# Shaping a minibinder for the mannose PTS EIIB domain

This site asks a binder to solve several chemical problems at once. Lysine and arginine side chains border a modest patch of valines and aromatic rings, and the nearby loops offer backbone groups that need hydrogen-bond partners if water is displaced. The surface belongs to the EIIB type-4 domain of the mannose-specific PTS component EIIAB from Escherichia coli O157:H7.

Target sequence: GPNDYMVIGLARIDDRLIHGQVATRWTKETNVSRIIVVSDEVAADTVRKTLLTQVAPPGVTAHVVDVAKMIRVYNNPKYAGERVMLLFTNPTDVERLVEGGVKITSVNVGGMAFRQGKTQVNNAVSVDEKDIEAFKKLNARGIELEVRKVSTDPKLKMMDLISK

Starting minibinder, 68 residues: NFRKNVLDNYEFDLNEMKMSDGKALKEEHAQAKAERRTIKAKYEKSGTDDDKFNLEITEKLIEEYEKQ

Predicted structure:
């Protein structure tokens, strides 16, 4: 049928994950019922996972899963037709999810904090070689990679920022 | 919304047990036990009814993994 799978209302990279007004604004704009944090690192961090499941905006349920579990969730007919937001901390996990068969046509890059070993490519986004490799793979699949902090910002192309 | 979030996550995990192979079930079971330690520590410090509820639901989840 036409809704055999979860409907991905937004796939967003934001290494602050579920934070303040940004997460709340995006949930309203995308009309999702669930926020699913998809990250091997975060899912293995029991303190962080526990805290994240408790900070969901009203009317929205938050989950934290690793990439392998998200592939199983996507294929679970129980969730067919449910509209969700996927939150990631990096593009590598996005690429792994797509490789596993999860259909994503567009990725919003909302924030990737500067850390030692990364190159800042604009005010909100810093990348290392692994990030660039993952973005290139996603781009090669025809997936839109757009940079916006909030939905009303103009879209910038992620590939323009890393091609320089 | 705390208790609703706890119950929604419990139901989510139960529904995903049906999609998990033996390796995934073992890993998820171990993860639930690690989360129990965190949740128990929080309840022991806070003493709140909400944290007690979270611990009780976590224990039920672990029991469900043990039935697998």
């Amino acid at each position: 049928g036409p809704n055999d799978y979860m409907v991905i209302g937004l796939a967003r990279i934001d290494d602050r994950l579920i934070h303040g007004q940004v997460a709340t604004r995006w949930t309203k704009e995308t009309n999702v019922s669930r926020i699913i944090v998809v990250s091997d690192e975060v899912a293995a961090d029991t303190v962080r996972k526990t805290l994240l499941t408790q900070v969901a905006p009203p009317g929205v349920t938050a989950h934290v899963v690793d990439v392998a579990k998200m592939i199983r969730v996507y294929n679970n007919p129980k969730y067919a037709g449910e509209r969700v937001m996927l939150l990631f901390t990096n593009p590598t996990d996005v690429e792994r999810l797509v490789e596993g068969g999860v259909k994503i046509t567009s990725v919003n890059v909302g924030g990737m904090a500067f850390r030692q070993g990364k190159t800042q490519v604009n005010n909100a986004v810093s990348v290392d070689e692994k990030d660039i490799e993952a973005f290139k793979k996603l781009n090669a699949r025809g997936i839109e990679l757009e940079v916006r902090k909030v939905s009303t910002d103009p879209k910038l192309k992620m590939m323009d920022l890393i091609s320089k | 919304n705390f208790r609703k979030n706890v119950l929604d996550n419990y139901e989510f995990d139960l529904n995903e047990m049906k999609m998990s192979d033996g390796k995934a079930l073992k890993e998820e079971h171990a993860q639930a036990k690690a989360e129990r330690r965190t949740i128990k520590a929080k309840y022991e410090k806070s003493g709140t009814d909400d944290d007690k509820f979270n611990l009780e639901i976590t224990e039920k989840l672990i029991e469900e993994y043990e039935k697998q």

Every structure and binding effect described here is computed, not measured. Each round makes replacements in the best design so far, beginning with this starting sequence.

## Round 1: Ala24Asp + Asn54Tyr

Binder Ala24, in helix 2, grazes target Arg72, and binder Asn54, in helix 3, just reaches target Gln54. Swapping in Ala24Asp + Asn54Tyr is predicted to leave an equally good binder.

Asp24 finds no lasting partner, despite the nearby positive charge, while Tyr54 rests against target Thr50. The added packing brings no net benefit, and neither replacement is kept.

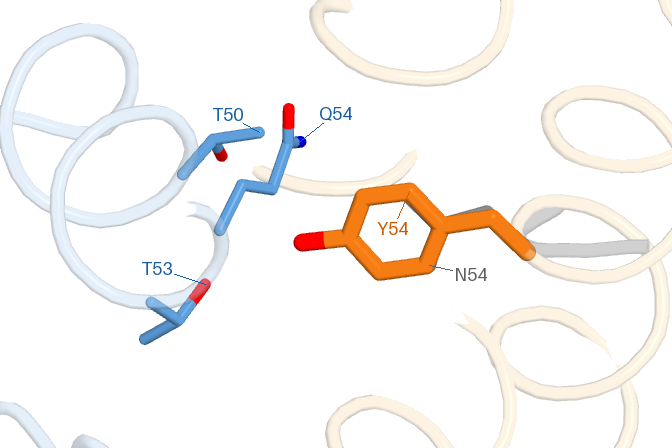
Asn54Tyr beside target Thr50, Thr53 and Gln54, with the old side chain gray, the new one orange and target residues blue. Only one of the repeated predictions is pictured each time, with dashes for its possible hydrogen bonds; the text follows the consensus of the predictions, so the two can differ.

## Round 2: Asp8Glu + Ala34His

In binder helix 1, Asp8 lies against target Thr61 and hydrogen-bonds to it. In helix 2, Ala34 brushes target Thr46. The variant behaves as an improved binder in the prediction, and both replacements go forward.

Glu8 and His34 make essentially the same contacts as their predecessors. Elsewhere, binder Phe2 and Asn5 gain hydrogen bonds to target Gln54, while binder Thr38 loses its bond to target Thr46. A subtle reseating may be responsible, but the contacts do not single out either replacement.

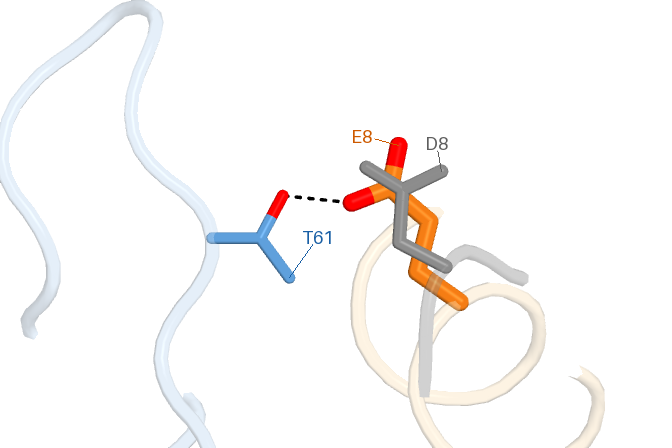
Asp8Glu beside target Thr61.

## Round 3: Val6Ser + Ser20Asp

Binder Val6, in helix 1, skims target Gln54, and the binder's loop residue Ser20 hydrogen-bonds to target Arg72. Built from the best design so far, the variant is predicted to bind neither more strongly nor more weakly.

Ser6 now hydrogen-bonds to Gln54, and Asp20 forms a salt bridge with Arg72. Hydrogen bonds from binder Phe2 and Asn15 disappear, which may offset these gains. The pair is dropped.

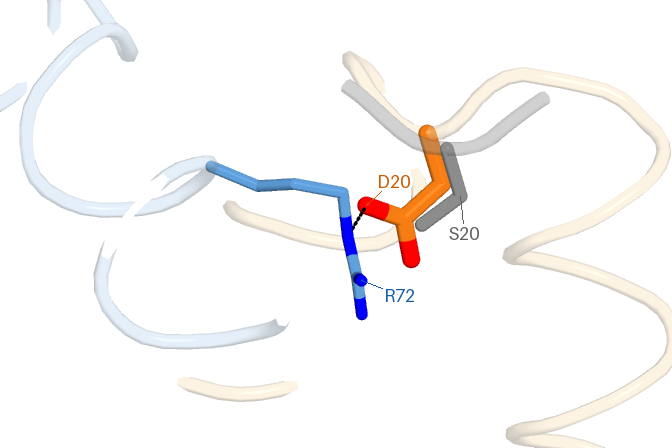
Ser20Asp beside target Arg72.

## Round 4: Asn5Arg + Glu35Asp

Binder Asn5, in helix 1, touches and hydrogen-bonds to target Gln54. Binder Glu35, in helix 2, leans on target Thr46 and pairs with Lys49. This form of the binder is predicted to grip slightly more tightly and becomes the best design so far.

Arg5 extends along target Gln54 and Ala56 and hydrogen-bonds to the backbone of Ala56, Pro57 and Val60. Its guanidinium group is a natural donor for a loop's carbonyl oxygens. The shorter Asp35 keeps the salt bridge and adds a hydrogen bond to Thr46. Either replacement could account for the small gain.

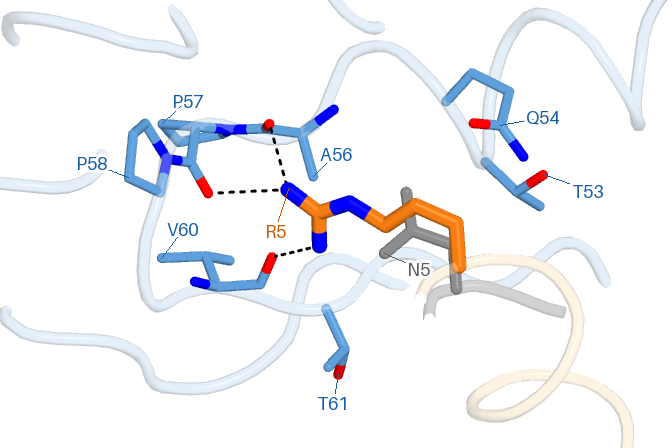
Asn5Arg with target Gln54, Ala56, Pro57, Val60 and their neighbours.

## Round 5: Met19Tyr + His34Asn

Binder Met19, at the end of helix 1, lies across target Asn75, Asn76 and Pro77. Binder His34 sits at the fringe of target Ala44 and Thr46. The modelled complex bearing both replacements is likely no tighter or looser than before.

Tyr19 covers the same residues and adds a hydrogen bond to the Asn75 backbone, while Asn34 stays peripheral. The new bond may merely replace one to water. Neither change is retained.

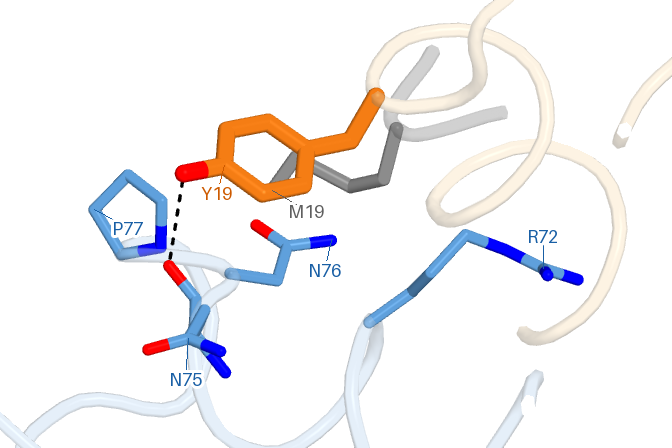
Met19Tyr with target Arg72, Asn75, Asn76 and Pro77.

## Round 6: Arg5Phe + Met19Gln

Binder Arg5 bonds to the backbone of the target loop around Pro57, and binder Met19 covers target Asn75 to Pro77. Swapping in Arg5Phe + Met19Gln is predicted to leave a far weaker binder, so the pair is discarded.

Phe5 lies against target Thr53, Gln54 and Ala56, but its ring cannot supply arginine's hydrogen bonds. Gln19 retains contact only with target Asn76. Losing the backbone bonds is the likelier cause, although this round does not separate the two changes.

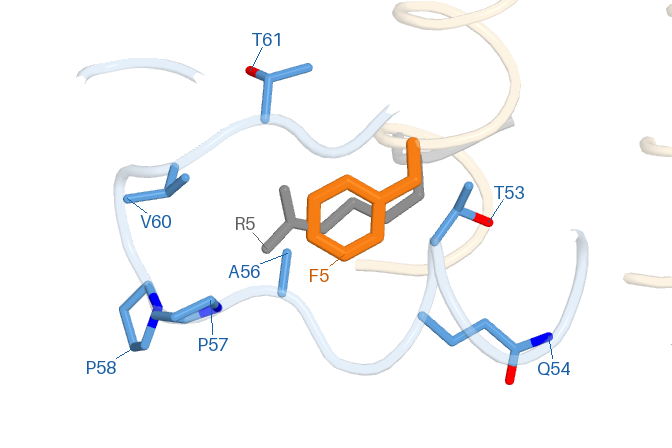
Arg5Phe with target Thr53, Gln54, Ala56, Pro57, Val60 and their neighbours.

## Round 7: Glu16Asp + Lys18Glu + Thr38Val

In binder helix 1, Glu16 touches target Lys69, Val73 and Asn76, hydrogen-bonding to the last, while binder Lys18 has no stable partner. Binder Thr38, in helix 2, rests on target Thr46. The variant behaves as a slightly improved binder in the calculation, and all three replacements are carried forward.

Asp16 stays against Lys69 and forms a salt bridge with target Arg72. Glu18 pairs with target Lys78, to which binder Asn15 also gains a hydrogen bond, and Val38 keeps the Thr46 contact. Better charge matching along this basic stretch is a plausible explanation, though no replacement is tested alone.

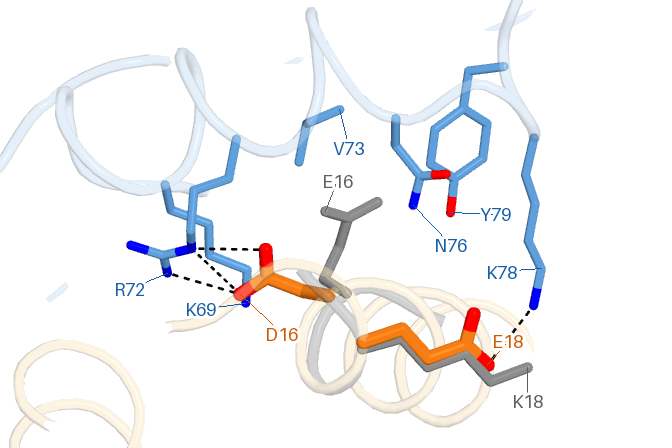
Glu16Asp + Lys18Glu with target Lys69, Arg72, Val73, Asn76, Lys78 and Tyr79.

## Round 8: Asp13Trp + Glu18Gln

Binder Asp13 and Glu18, both in helix 1, form salt bridges with target Lys69 and Lys78, respectively. Compared with the best design so far, the variant is neither stronger nor weaker in predicted binding.

Trp13 lies against Lys69, and Gln18 loses steady contact. Binder Asp16 takes over the pairing with Lys69, which may cushion the loss of the original bridges. The best design so far is unchanged.

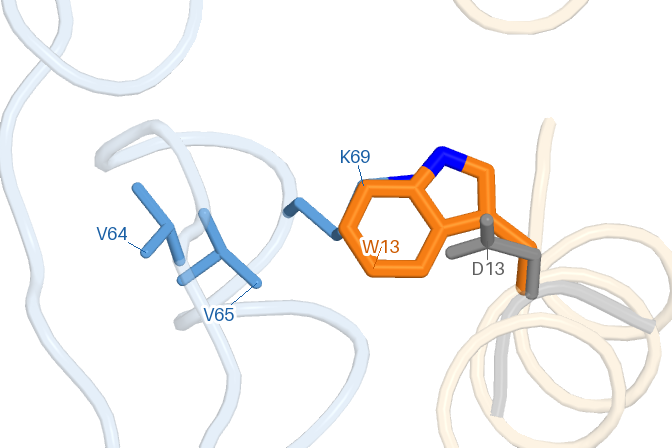
Asp13Trp with target Val64, Val65 and Lys69.

## Round 9: Arg5Trp + Asn15Trp + Asp35Ser

Binder Arg5 holds the target's Pro57 loop, and binder Asp35 engages target Thr46 and Lys49. Binder Asn15, in helix 1, hydrogen-bonds to target Lys78 and Tyr79 and, through its backbone, to Asn76. This form is predicted to grip far less tightly and is set aside.

The binder no longer settles into a reliable position, so its new contacts cannot be read. Two bulky rings and a short serine probably remove too much polar complementarity at once, but the blame cannot be apportioned.

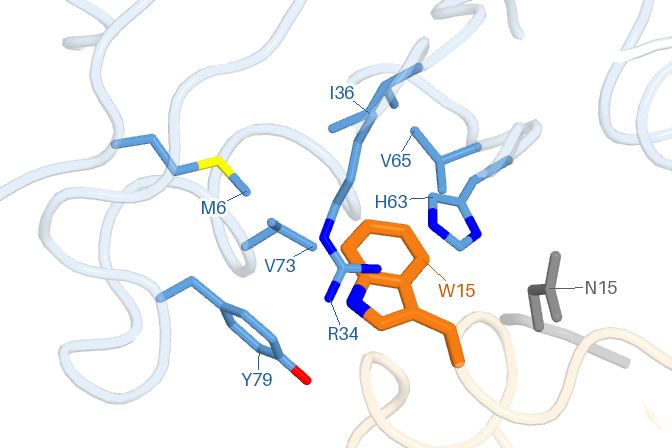
Asn15Trp, with the previous binder overlaid on the variant's pose, near target residues including His63, Val65, Val73 and Tyr79.

## Round 10: Phe12Met + Asn15Gln

Binder Phe12, in the middle of helix 1, nestles among target His63, Val65, Lys69, Val73 and Tyr79. Beside it, binder Asn15 bonds to target Asn76, Lys78 and Tyr79. The computed complex with these replacements is likely no different in strength.

Met12 still reaches His63, Val73 and Tyr79, suggesting that a flexible hydrophobe can stand in for the ring. Gln15 loses the hydrogen bonds to Lys78 and Tyr79, perhaps balanced by a new salt bridge from binder Glu11 to Lys78. The pair is not adopted.

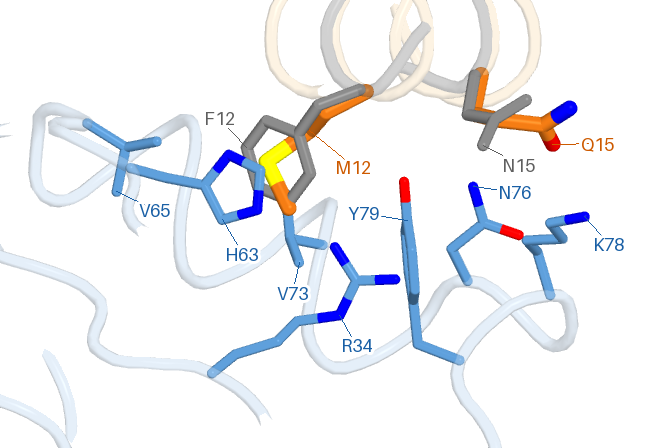
Phe12Met + Asn15Gln with target residues including His63, Val73, Asn76, Lys78 and Tyr79.

## Round 11: Met19Arg + Gln31Met

Binder Met19 now contacts target Arg72 as well as Asn75 to Pro77, and binder Gln31, in helix 2, rests on target Ala44. Swapping in this pair is expected to leave an equally good binder.

Arg19 hydrogen-bonds to the Asn75 backbone and stays against Asn76 and Pro77, while Met31 moves to target Ala43. The bridge from binder Glu18 to target Lys78 is lost, so gains and losses may cancel. Neither replacement goes forward.

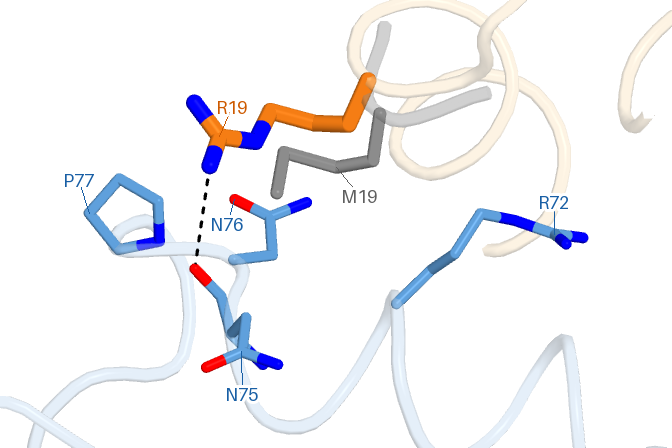
Met19Arg with target Arg72, Asn75, Asn76 and Pro77.

## Round 12: Met19Gln + Glu28Ile

Binder Met19 starts from the same contacts. Binder Glu28, in helix 2, pairs with target Arg72 but also lies near the target's negatively charged Asp66. In the prediction, the variant behaves as a binder equivalent to the best design so far, and it is not kept.

Gln19 hydrogen-bonds to target Asn76 and the Arg72 backbone. Ile28 hardly reaches Arg72, presumably giving up an attraction and a repulsion together. The tolerance of Gln19 here points further toward Arg5Phe as the trouble in round 6, although the backgrounds differ.

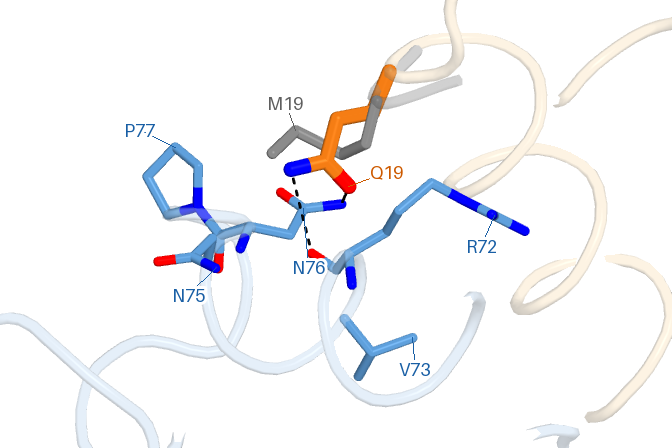
Met19Gln with target Arg72, Val73, Asn75, Asn76 and Pro77.

## Round 13: Val6Leu + Gln31Ile

Binder Val6 makes glancing contact with target Gln54, and binder Gln31 lies on target Ala44. This form is predicted to grip just as tightly.

Leu6 remains marginal, and Ile31 only grazes target Ala43, Lys49 and Asp66. Neither hydrophobic side chain seems buried enough to help, and both are dropped.

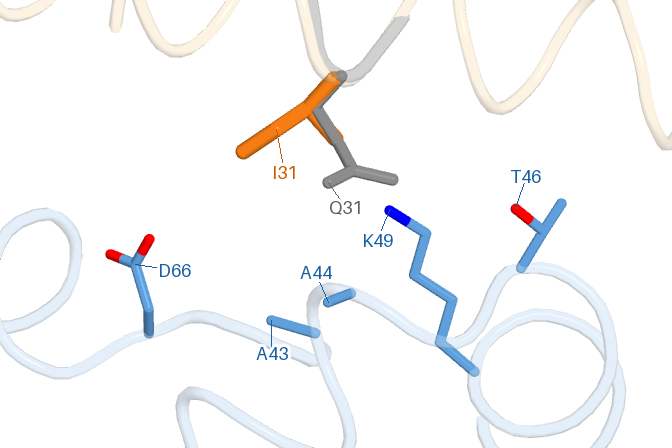
Gln31Ile with target Ala43, Ala44, Thr46, Lys49 and Asp66.

## Round 14: Glu8Leu + Asp16Glu + Ser20Asp

Binder Glu8 rests on target Thr61. Binder Asp16 touches target Lys69 and pairs with Arg72, which also hydrogen-bonds to binder Ser20. The modelled complex with these replacements is likely far looser, and they are rejected.

The binder shifts. Leu8 only brushes target Thr61 and His63, Glu16 and Asp20 have no steady partners, and binder Arg5 loses its bonds to target Pro57 and Val60. Glu16 appears in earlier designs and Asp20 is tolerated in round 3, making Leu8 a suspect, but the combination could also be responsible.

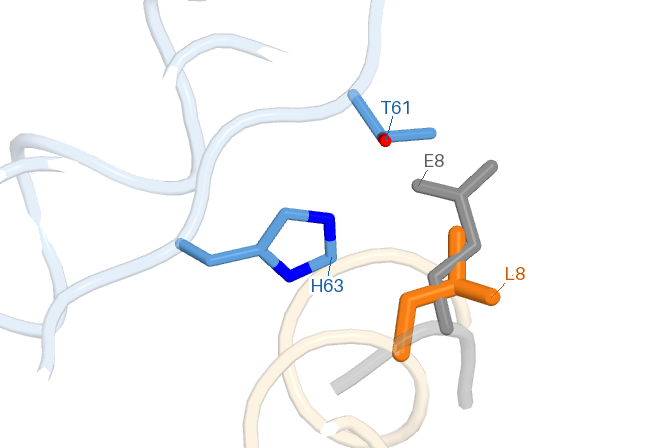
Glu8Leu with target Thr61 and His63.

## The resulting design and what the target wants

The best design overall comes from round 7 and is predicted to bind far better than the start. It carries Asn5Arg + Asp8Glu + Glu16Asp + Lys18Glu + Ala34His + Glu35Asp + Thr38Val.

Final sequence: NFRKRVLENYEFDLNDMEMSDGKALKEEHAQAKHDRRVIKAKYEKSGTDDDKFNLEITEKLIEEYEKQ

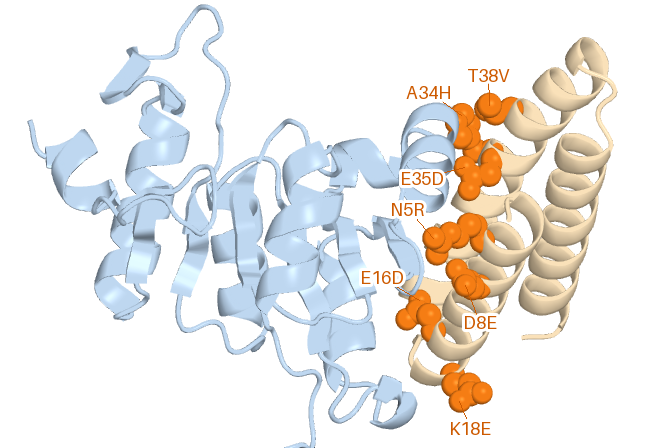
The whole final complex, with the target pale blue, the binder pale orange and side chains that differ from the start as orange spheres.

The predictions favor an interface carried mainly by binder helix 1. At one end, they favor arginine at position 5 to bond with the target's loop backbone, and glutamate at 8 against target Thr61. Binder Asn9, never varied, bonds to target Ala62 and His63. Position 12 suits a hydrophobe, either phenylalanine or methionine, and position 15 an amide. Acids at binder positions 13, 16 and 18 complement target Lys69, Arg72 and Lys78, though not every salt bridge appears necessary. On binder helix 2, aspartate at 35 suits target Thr46 and Lys49.

Binder positions 6, 19 and 31 accept varied side chains without a predicted gain. The changes to avoid are those that put hydrophobic bulk in place of the polar residues at 5, 8 or 15. Every large predicted loss includes such a replacement, although always in company with others.